# Editing a minibinder against a Vibrionaceae single-stranded DNA-binding protein

The target is a single-stranded DNA-binding protein from Vibrionaceae.

Target sequence: MKNELLIEIFKENEVIDVFEGISQKNNKPFRMLSQIGYAHVGGKFPKEFKIPLQDGQPFWPAGKYLLGMNSLVVGMRGDLEIGREMFLIPANEHSPKS

Starting minibinder: MSRLDRLLRRKLGEKAFDEFRDFVTENVLELFIAAADSPAIDDFIFVYMNLKRWVEDDEEDPDIIDEILDRLISLYEEIKEEAQ

Modelled complex:
Amino acid sequence: MKNELLIEIFKENEVIDVFEGISQKNNKPFRMLSQIGYAHVGGKFPKEFKIPLQDGQPFWPAGKYLLGMNSLVVGMRGDLEIGREMFLIPANEHSPKS
Amino acid sequence: MSRLDRLLRRKLGEKAFDEFRDFVTENVLELFIAAADSPAIDDFIFVYMNLKRWVEDDEEDPDIIDEILDRLISLYEEIKEEAQ
Repeated sequence: MKNELLIEIFKENEVIDVFEGISQKNNKPFRMLSQIGYAHVGGKFPKEFKIPLQDGQPFWPAGKYLLGMNSLVVGMRGDLEIGREMFLIPANEHSPKS
Repeated sequence: MSRLDRLLRRKLGEKAFDEFRDFVTENVLELFIAAADSPAIDDFIFVYMNLKRWVEDDEEDPDIIDEILDRLISLYEEIKEEAQ
């Protein structure tokens, strides 16, 4: 519980940010997608950071989440490393009810 | 060794690649925490995760991957310079 990374998404963060570019080698466009979230990282105030999104992935609804361990992978030396996708797990007791 | 690791090793060389691997594996949760206070680290993680997905899933043009790898390395070098 105290060692968990709690991530909060507010209603105003229910948007997808698009970083677009064009390759100078072949003039093809590319996109990287994100959503702004807020991490509760041990201080009194949550901190803003980017949540990567894949093409076609809907934005995460407003609510509270934990960073899913699938966001990390086990490296060659058995240590944790950055994974390929940021995975969030809803904190069910704090999620809005239907 | 992942395909992304082979691409990075080719660009960085053996010694710098070993240092890069330590950077992305050593205290990885602290790296996510540091991203909240550092736009450069936030950008680094964002670009790294996209590259990892693009390379592992064959989801992007090789020329774009190569260009974004250079951006990732630039971000990494800036973070290293600031930490000195």

All structures and binding effects here are computed estimates, which only experiments could confirm.

## The charged rim

What does K52M, in the binder's helix 4, do to the starting design?

Result: The predicted effect is neutral, so the starting design remains the working design. Binder Lys52 lies against target Gly83 and Arg84, while methionine touches only Arg84. Methionine has a similar reach but no charge, which suggests that the charge contributes little at this stage.

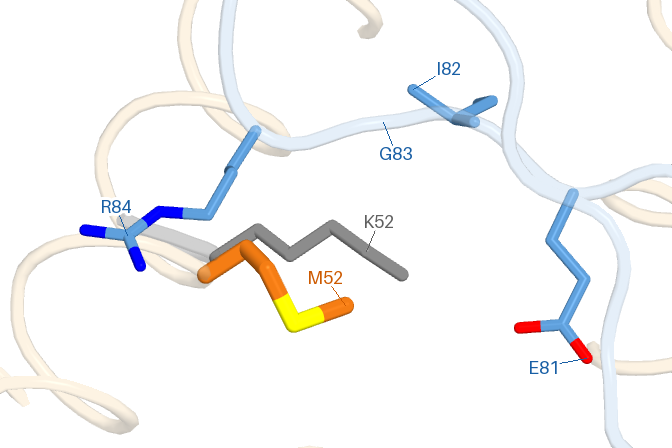
K52M beside target Glu81, Ile82, Gly83 and Arg84, with the old side chain gray, the new one orange and target residues blue. In every panel, a dashed line is a polar contact in that particular model; the text counts only contacts that most of the models share.

How does the next position along respond to R53Q?

Result: The predicted effect is strongly negative, and the edit is dropped. Binder Arg53 rests against target Gln54. With the shorter, uncharged glutamine, the binder has no reliable modelled placement. Arginine's length or charge may matter, though that modest contact does not explain so large a loss.

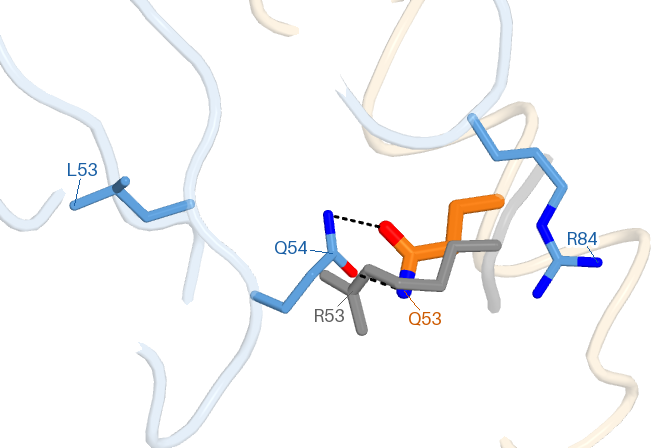
R53Q with target Leu53, Gln54 and Arg84.

What happens with D22Y in the binder's helix 2?

Result: This edit has a strongly negative predicted effect and is not kept. Binder Asp22 forms a salt bridge, a pairing of opposite charges, with target Arg77. Tyrosine removes the charge and adds a bulky ring, and either change could be why the complex can no longer be modelled with confidence.

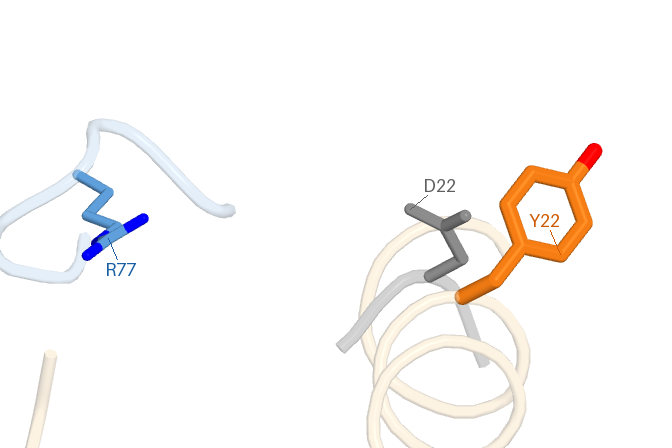
D22Y with target Arg77.

## Hydrophobic contacts and their surroundings

What follows from W54L in helix 4?

Result: The prediction is essentially unchanged, and the working design stays as it is. Binder Trp54 leans on target Met32, whereas the smaller leucine makes no lasting contact. Nearby, target Lys25 loses its contacts with binder Glu67 and gains a salt bridge with binder Asp70, though binder Lys11 brings a like charge close. The large ring seems dispensable, perhaps because these shifts compensate.

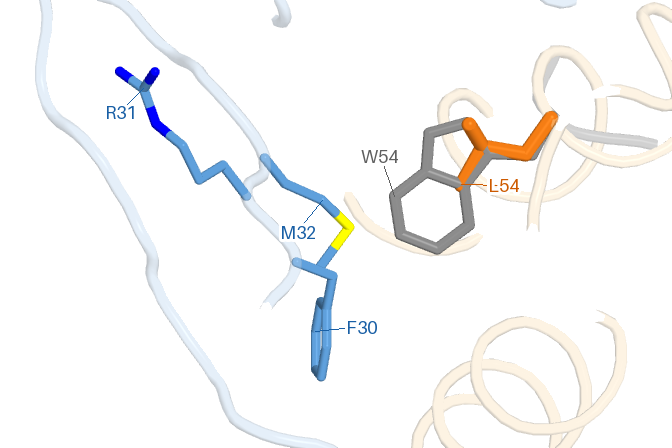
W54L with target Phe30, Arg31 and Met32.

How does V24Y+V28Y, spanning helices 2 and 3, fare?

Result: For this pair the predicted effect is negative, so both valines stay. Binder position 24 touches target Ile82 either way. Binder Val28 sits among target Leu72, Leu80, Glu81 and Ile82, but Tyr28 keeps only Leu72 and Ile82, and binder Phe32 loses target Leu72. The rings may be too bulky for this patch, although neither edit is tested alone.

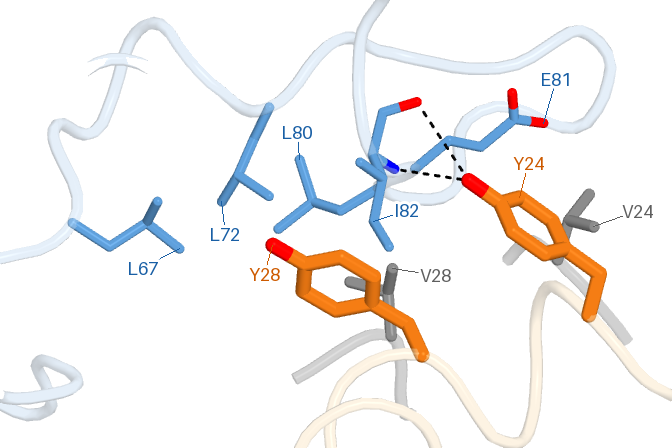
V24Y+V28Y with target Leu67, Leu72, Leu80, Glu81 and Ile82.

What does D66R do in the binder's helix 5?

Result: The edit is discarded, with a strongly negative predicted effect. Binder Asp66 forms a salt bridge with target Lys25. Arginine would replace that attraction with repulsion between positive charges, a plausible reason why no dependable binding position emerges.

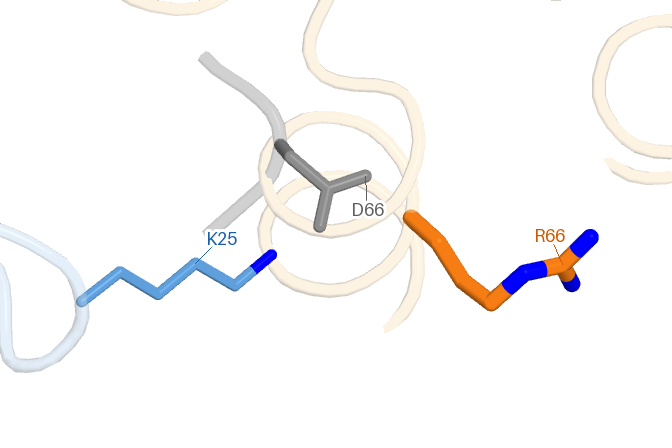
D66R with target Lys25, the variant laid onto the earlier design's pose.

What comes of F46M+R53F in helix 4?

Result: Together they have a strongly negative predicted effect, and neither is kept. Binder Phe46 nestles among target Met32, Leu33, Ser34, Lys50 and Pro52, while binder Arg53 meets target Gln54. The variant cannot be placed confidently. Flexible methionine may fill the ring's site poorly, but replacing Arg53 was already costly in an earlier round, so the loss cannot be pinned on F46M.

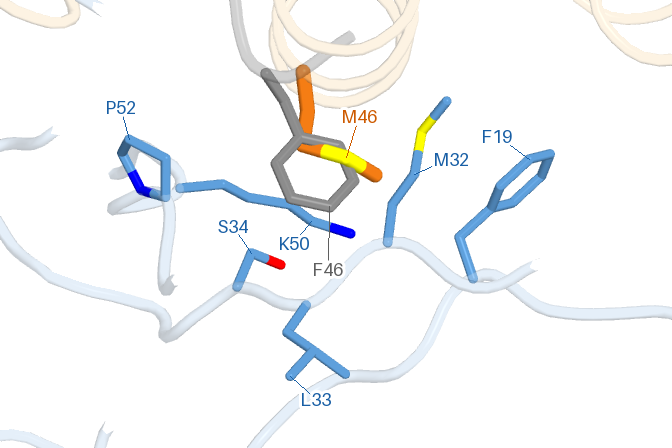
F46M with target Phe19, Met32, Leu33, Ser34, Lys50 and Pro52.

## Where helices 3 and 4 meet the target

What is the effect of D37Q at the end of helix 3?

Result: The predicted effect is positive, and D37Q enters the working design. Binder Asp37 had a salt bridge with target Lys47. Glutamine gives that up and lies against target Val41, while binder Ala35 gains contact with target Phe49. A neutral side chain probably settles more easily beside these nonpolar residues, outweighing the lost charge pair.

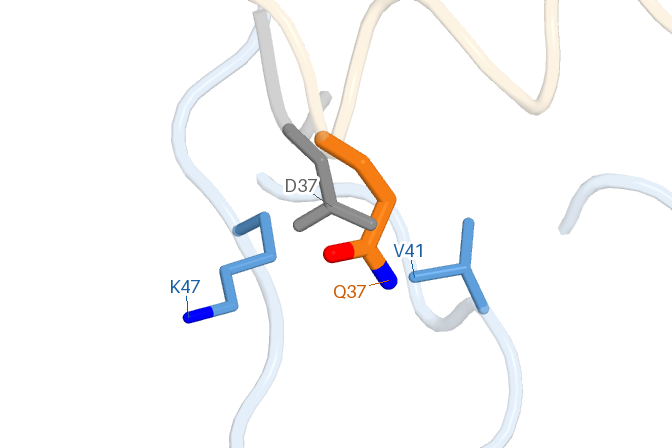
D37Q with target Val41 and Lys47.

How does the new working design respond to A36D?

Result: Here the predicted effect is negative, and alanine stays. Binder Ala36 touches target Val41, but aspartate finds no stable partner. Other contacts shift too: binder Val24 leaves target Ile82 and binder Val28 leaves target Leu72, while binder Leu29 gains target Leu80. Burying a charge beside valine is costly, which may push the helix into a poorer fit.

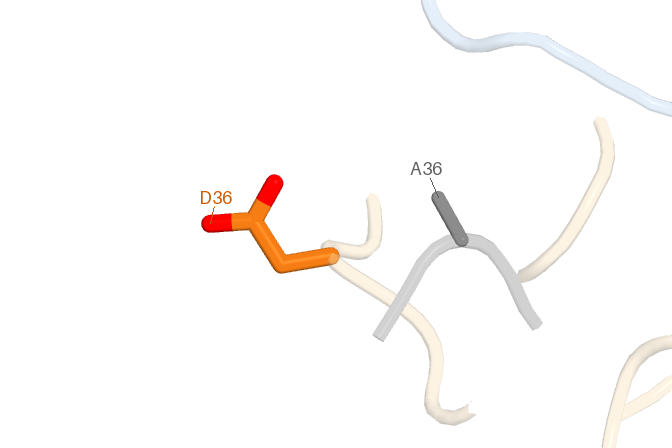
A36D, with the old binder laid onto the new pose and no target residue close enough to draw.

What about F32L+D57E, in helices 3 and 4?

Result: The pair is neutral in its predicted effect and is not carried forward. Binder Phe32 reaches target Leu67, Leu72, Ile82 and Met86, while leucine reaches only Ile82. Binder Glu57 preserves the aspartate's salt bridge with target Arg84. Some packing is lost elsewhere, but binder Tyr48 gains a hydrogen bond to target Glu81. Each edit keeps its residue's chemical character, which may explain the tolerance.

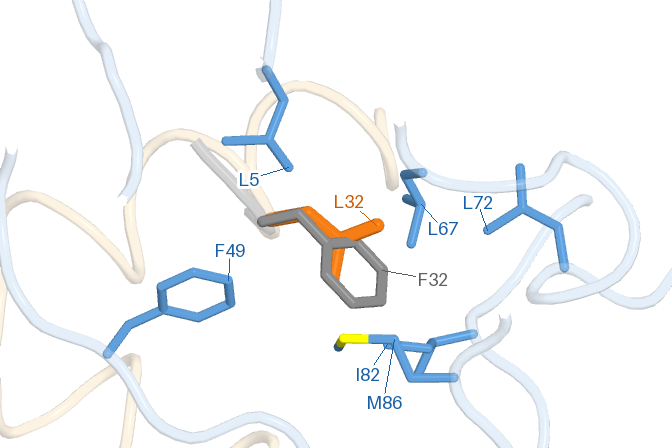
F32L with target Leu5, Phe49, Leu67, Leu72, Ile82 and Met86.

What does Y48Q bring to helix 4?

Result: A strongly negative predicted effect rules it out. Binder Tyr48 covers target Ile82, and with glutamine the binder's placement becomes uncertain. A smaller, polar side chain probably cannot shield that hydrophobic residue as the ring does.

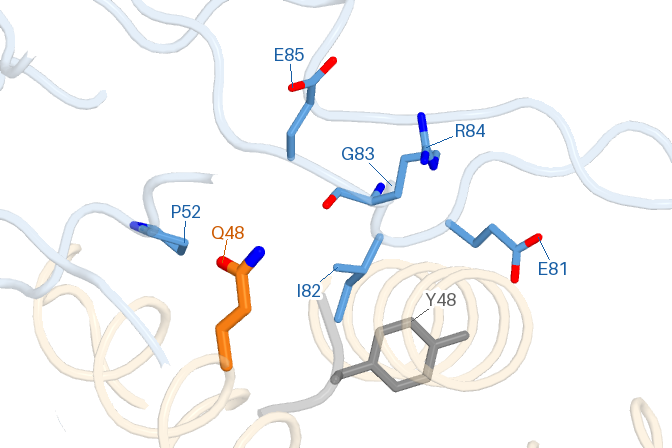
Y48Q with target Pro52, Glu81, Ile82, Gly83, Arg84 and Glu85, the variant laid onto the earlier design's pose.

And D42Q, near the start of the same helix?

Result: Its predicted effect is positive, so D42Q joins D37Q in the working design. Binder Asp42 touches target Phe49 and Lys50 and hydrogen-bonds to the Lys50 backbone. Glutamine keeps that bond and the Phe49 contact, and adds a hydrogen bond to the backbone of target Glu48. Its amide can both donate and accept hydrogen bonds, which likely suits this exposed stretch of strand.

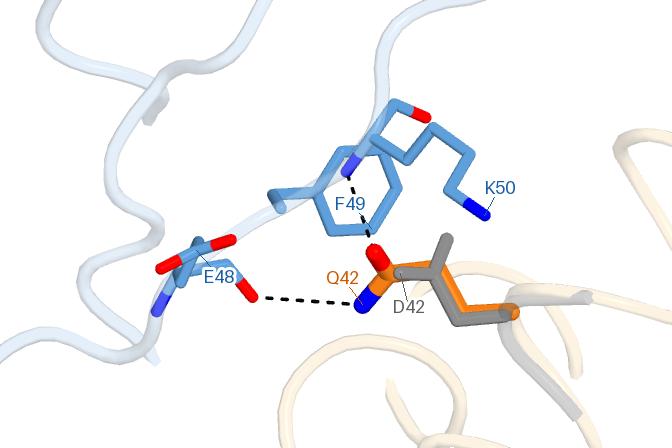
D42Q with target Glu48, Phe49 and Lys50.

## Helix 3 and the surface around target Leu72 and Phe49

What happens when V28P+L29Y alters the start of helix 3?

Result: The predicted effect is positive, and the working design takes both edits. Binder Pro28 keeps valine's contacts with target Leu72, Leu80 and Glu81 but not Ile82, which binder Ile45 now touches. Binder Leu29 met only target Leu72. Tyrosine also reaches target Leu67, Met69 and Asn3, hydrogen-bonding to the Asn3 backbone. Proline is often comfortable in a helix's first turn, and tyrosine broadens the interface, but their contributions cannot be separated.

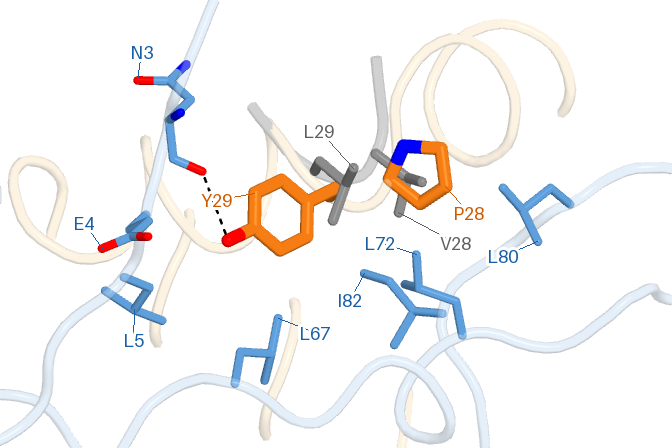
V28P+L29Y with target Asn3, Glu4, Leu5, Leu67, Leu72, Leu80 and Ile82.

How does F32A fare one turn further along?

Result: Strongly negative is the predicted effect, so phenylalanine stays. Binder Phe32 now sits among target Leu67, Ser71, Leu72, Ile82 and Met86. Alanine only grazes target Leu5, Phe49 and Leu67, and binder Leu31 and Lys52 both lose their hold on target Ile82. A methyl group probably leaves a hollow that leucine, tolerated in the earlier pair, could partly fill.

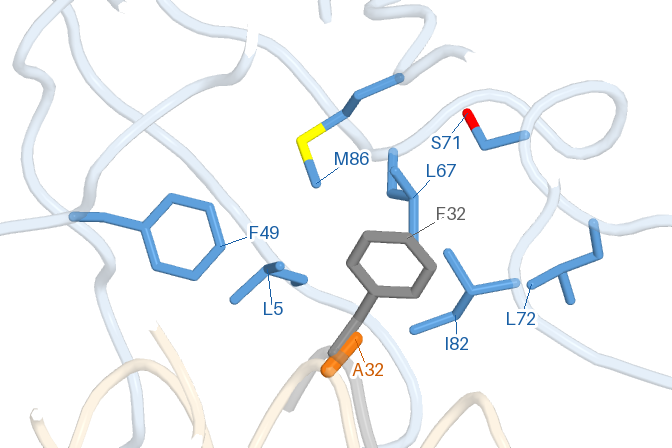
F32A with target Leu5, Phe49, Leu67, Ser71, Leu72, Ile82 and Met86.

What does F32A+A83S, which also edits the binder's far end, do?

Result: Again the predicted effect is strongly negative, and the working design is unchanged. Binder Ala32 makes only glancing contacts, and binder position 83 has no steady target partner as alanine or serine. Since F32A alone is similarly damaging, the missing ring is the likely cause.

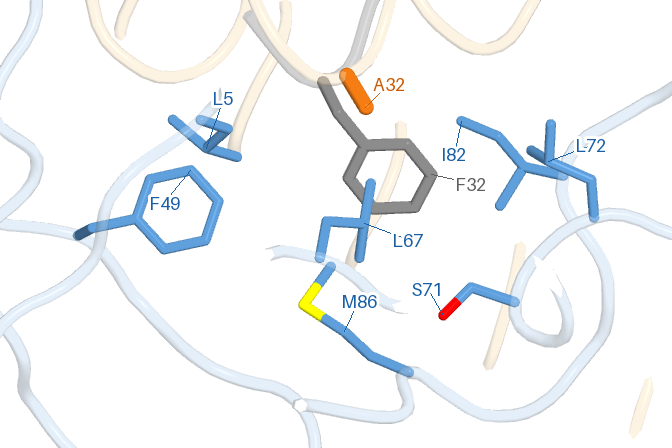
F32A from the F32A+A83S variant, with target Leu5, Phe49, Leu67, Ser71, Leu72, Ile82 and Met86.

What follows from A35F in the same helix?

Result: The predicted effect is negative by a wide margin, and the edit is set aside. Binder Ala35 touches target Phe49, and phenylalanine adds target Met86. However, binder Ala36 loses target Val41, binder Gln42 no longer lies against target Lys50, and binder Lys52 loses its hydrogen bond to the target Ile82 backbone. The ring seems to wedge apart surfaces that alanine lets meet.

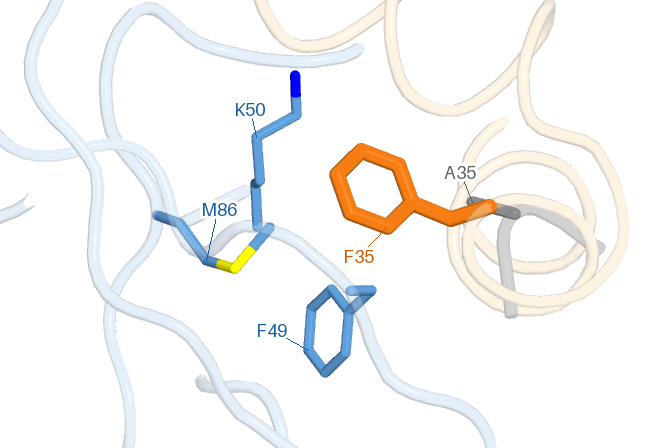
A35F with target Phe49, Lys50 and Met86.

## Helix 5 and target Phe30

What does I68Q do in helix 5?

Result: The predicted effect is neutral, and isoleucine is retained. Binder Ile68 rests on target Phe30. Glutamine keeps that contact and also reaches target Met32, while binder Asp63 gains packing against target Asn26. The site apparently accepts a polar side chain that can still lie along the ring.

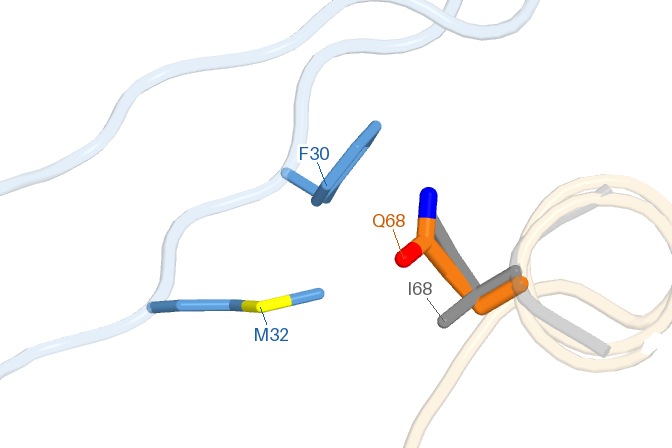
I68Q with target Phe30 and Met32.

## What this target wants from a binder

The best design overall carries V28P+L29Y+D37Q+D42Q. It is predicted to be far better than the starting design, and its interface is modelled with confidence.

Final minibinder: MSRLDRLLRRKLGEKAFDEFRDFVTENPYELFIAAAQSPAIQDFIFVYMNLKRWVEDDEEDPDIIDEILDRLISLYEEIKEEAQ

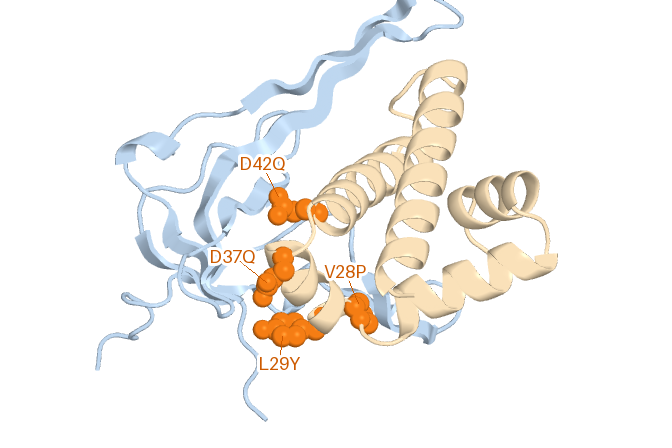
The whole final complex, with the target pale blue, the binder pale orange and side chains that differ from the start as orange spheres.

The predictions favor a hydrophobic center over target Leu67, Leu72, Ile82 and Met86. That means a sizeable nonpolar side chain at binder position 32, tyrosine at 48, and compact Pro28 paired with Tyr29. Binder Phe46 is also broadly engaged, though never edited alone.

Beside target Val41 and Phe49, they favor small alanines at binder positions 35 and 36, and glutamine over aspartate at 37 and 42, the latter bonding to the target backbone.

At the rim, they favor keeping binder Arg53 and an acid at 66 facing target Lys25. Binder Asp22 is preferred to tyrosine, although its salt bridge is absent from the final model. Binder positions 52, 54 and 68 tolerate the replacements tried, as does 57 with another acid.

The changes the predictions disfavor are shrinking binder Phe32 to alanine, making Tyr48 a glutamine, replacing Arg53, putting a ring at 35 or rings at both 24 and 28, placing an acid at 36, and reversing the charge at 66.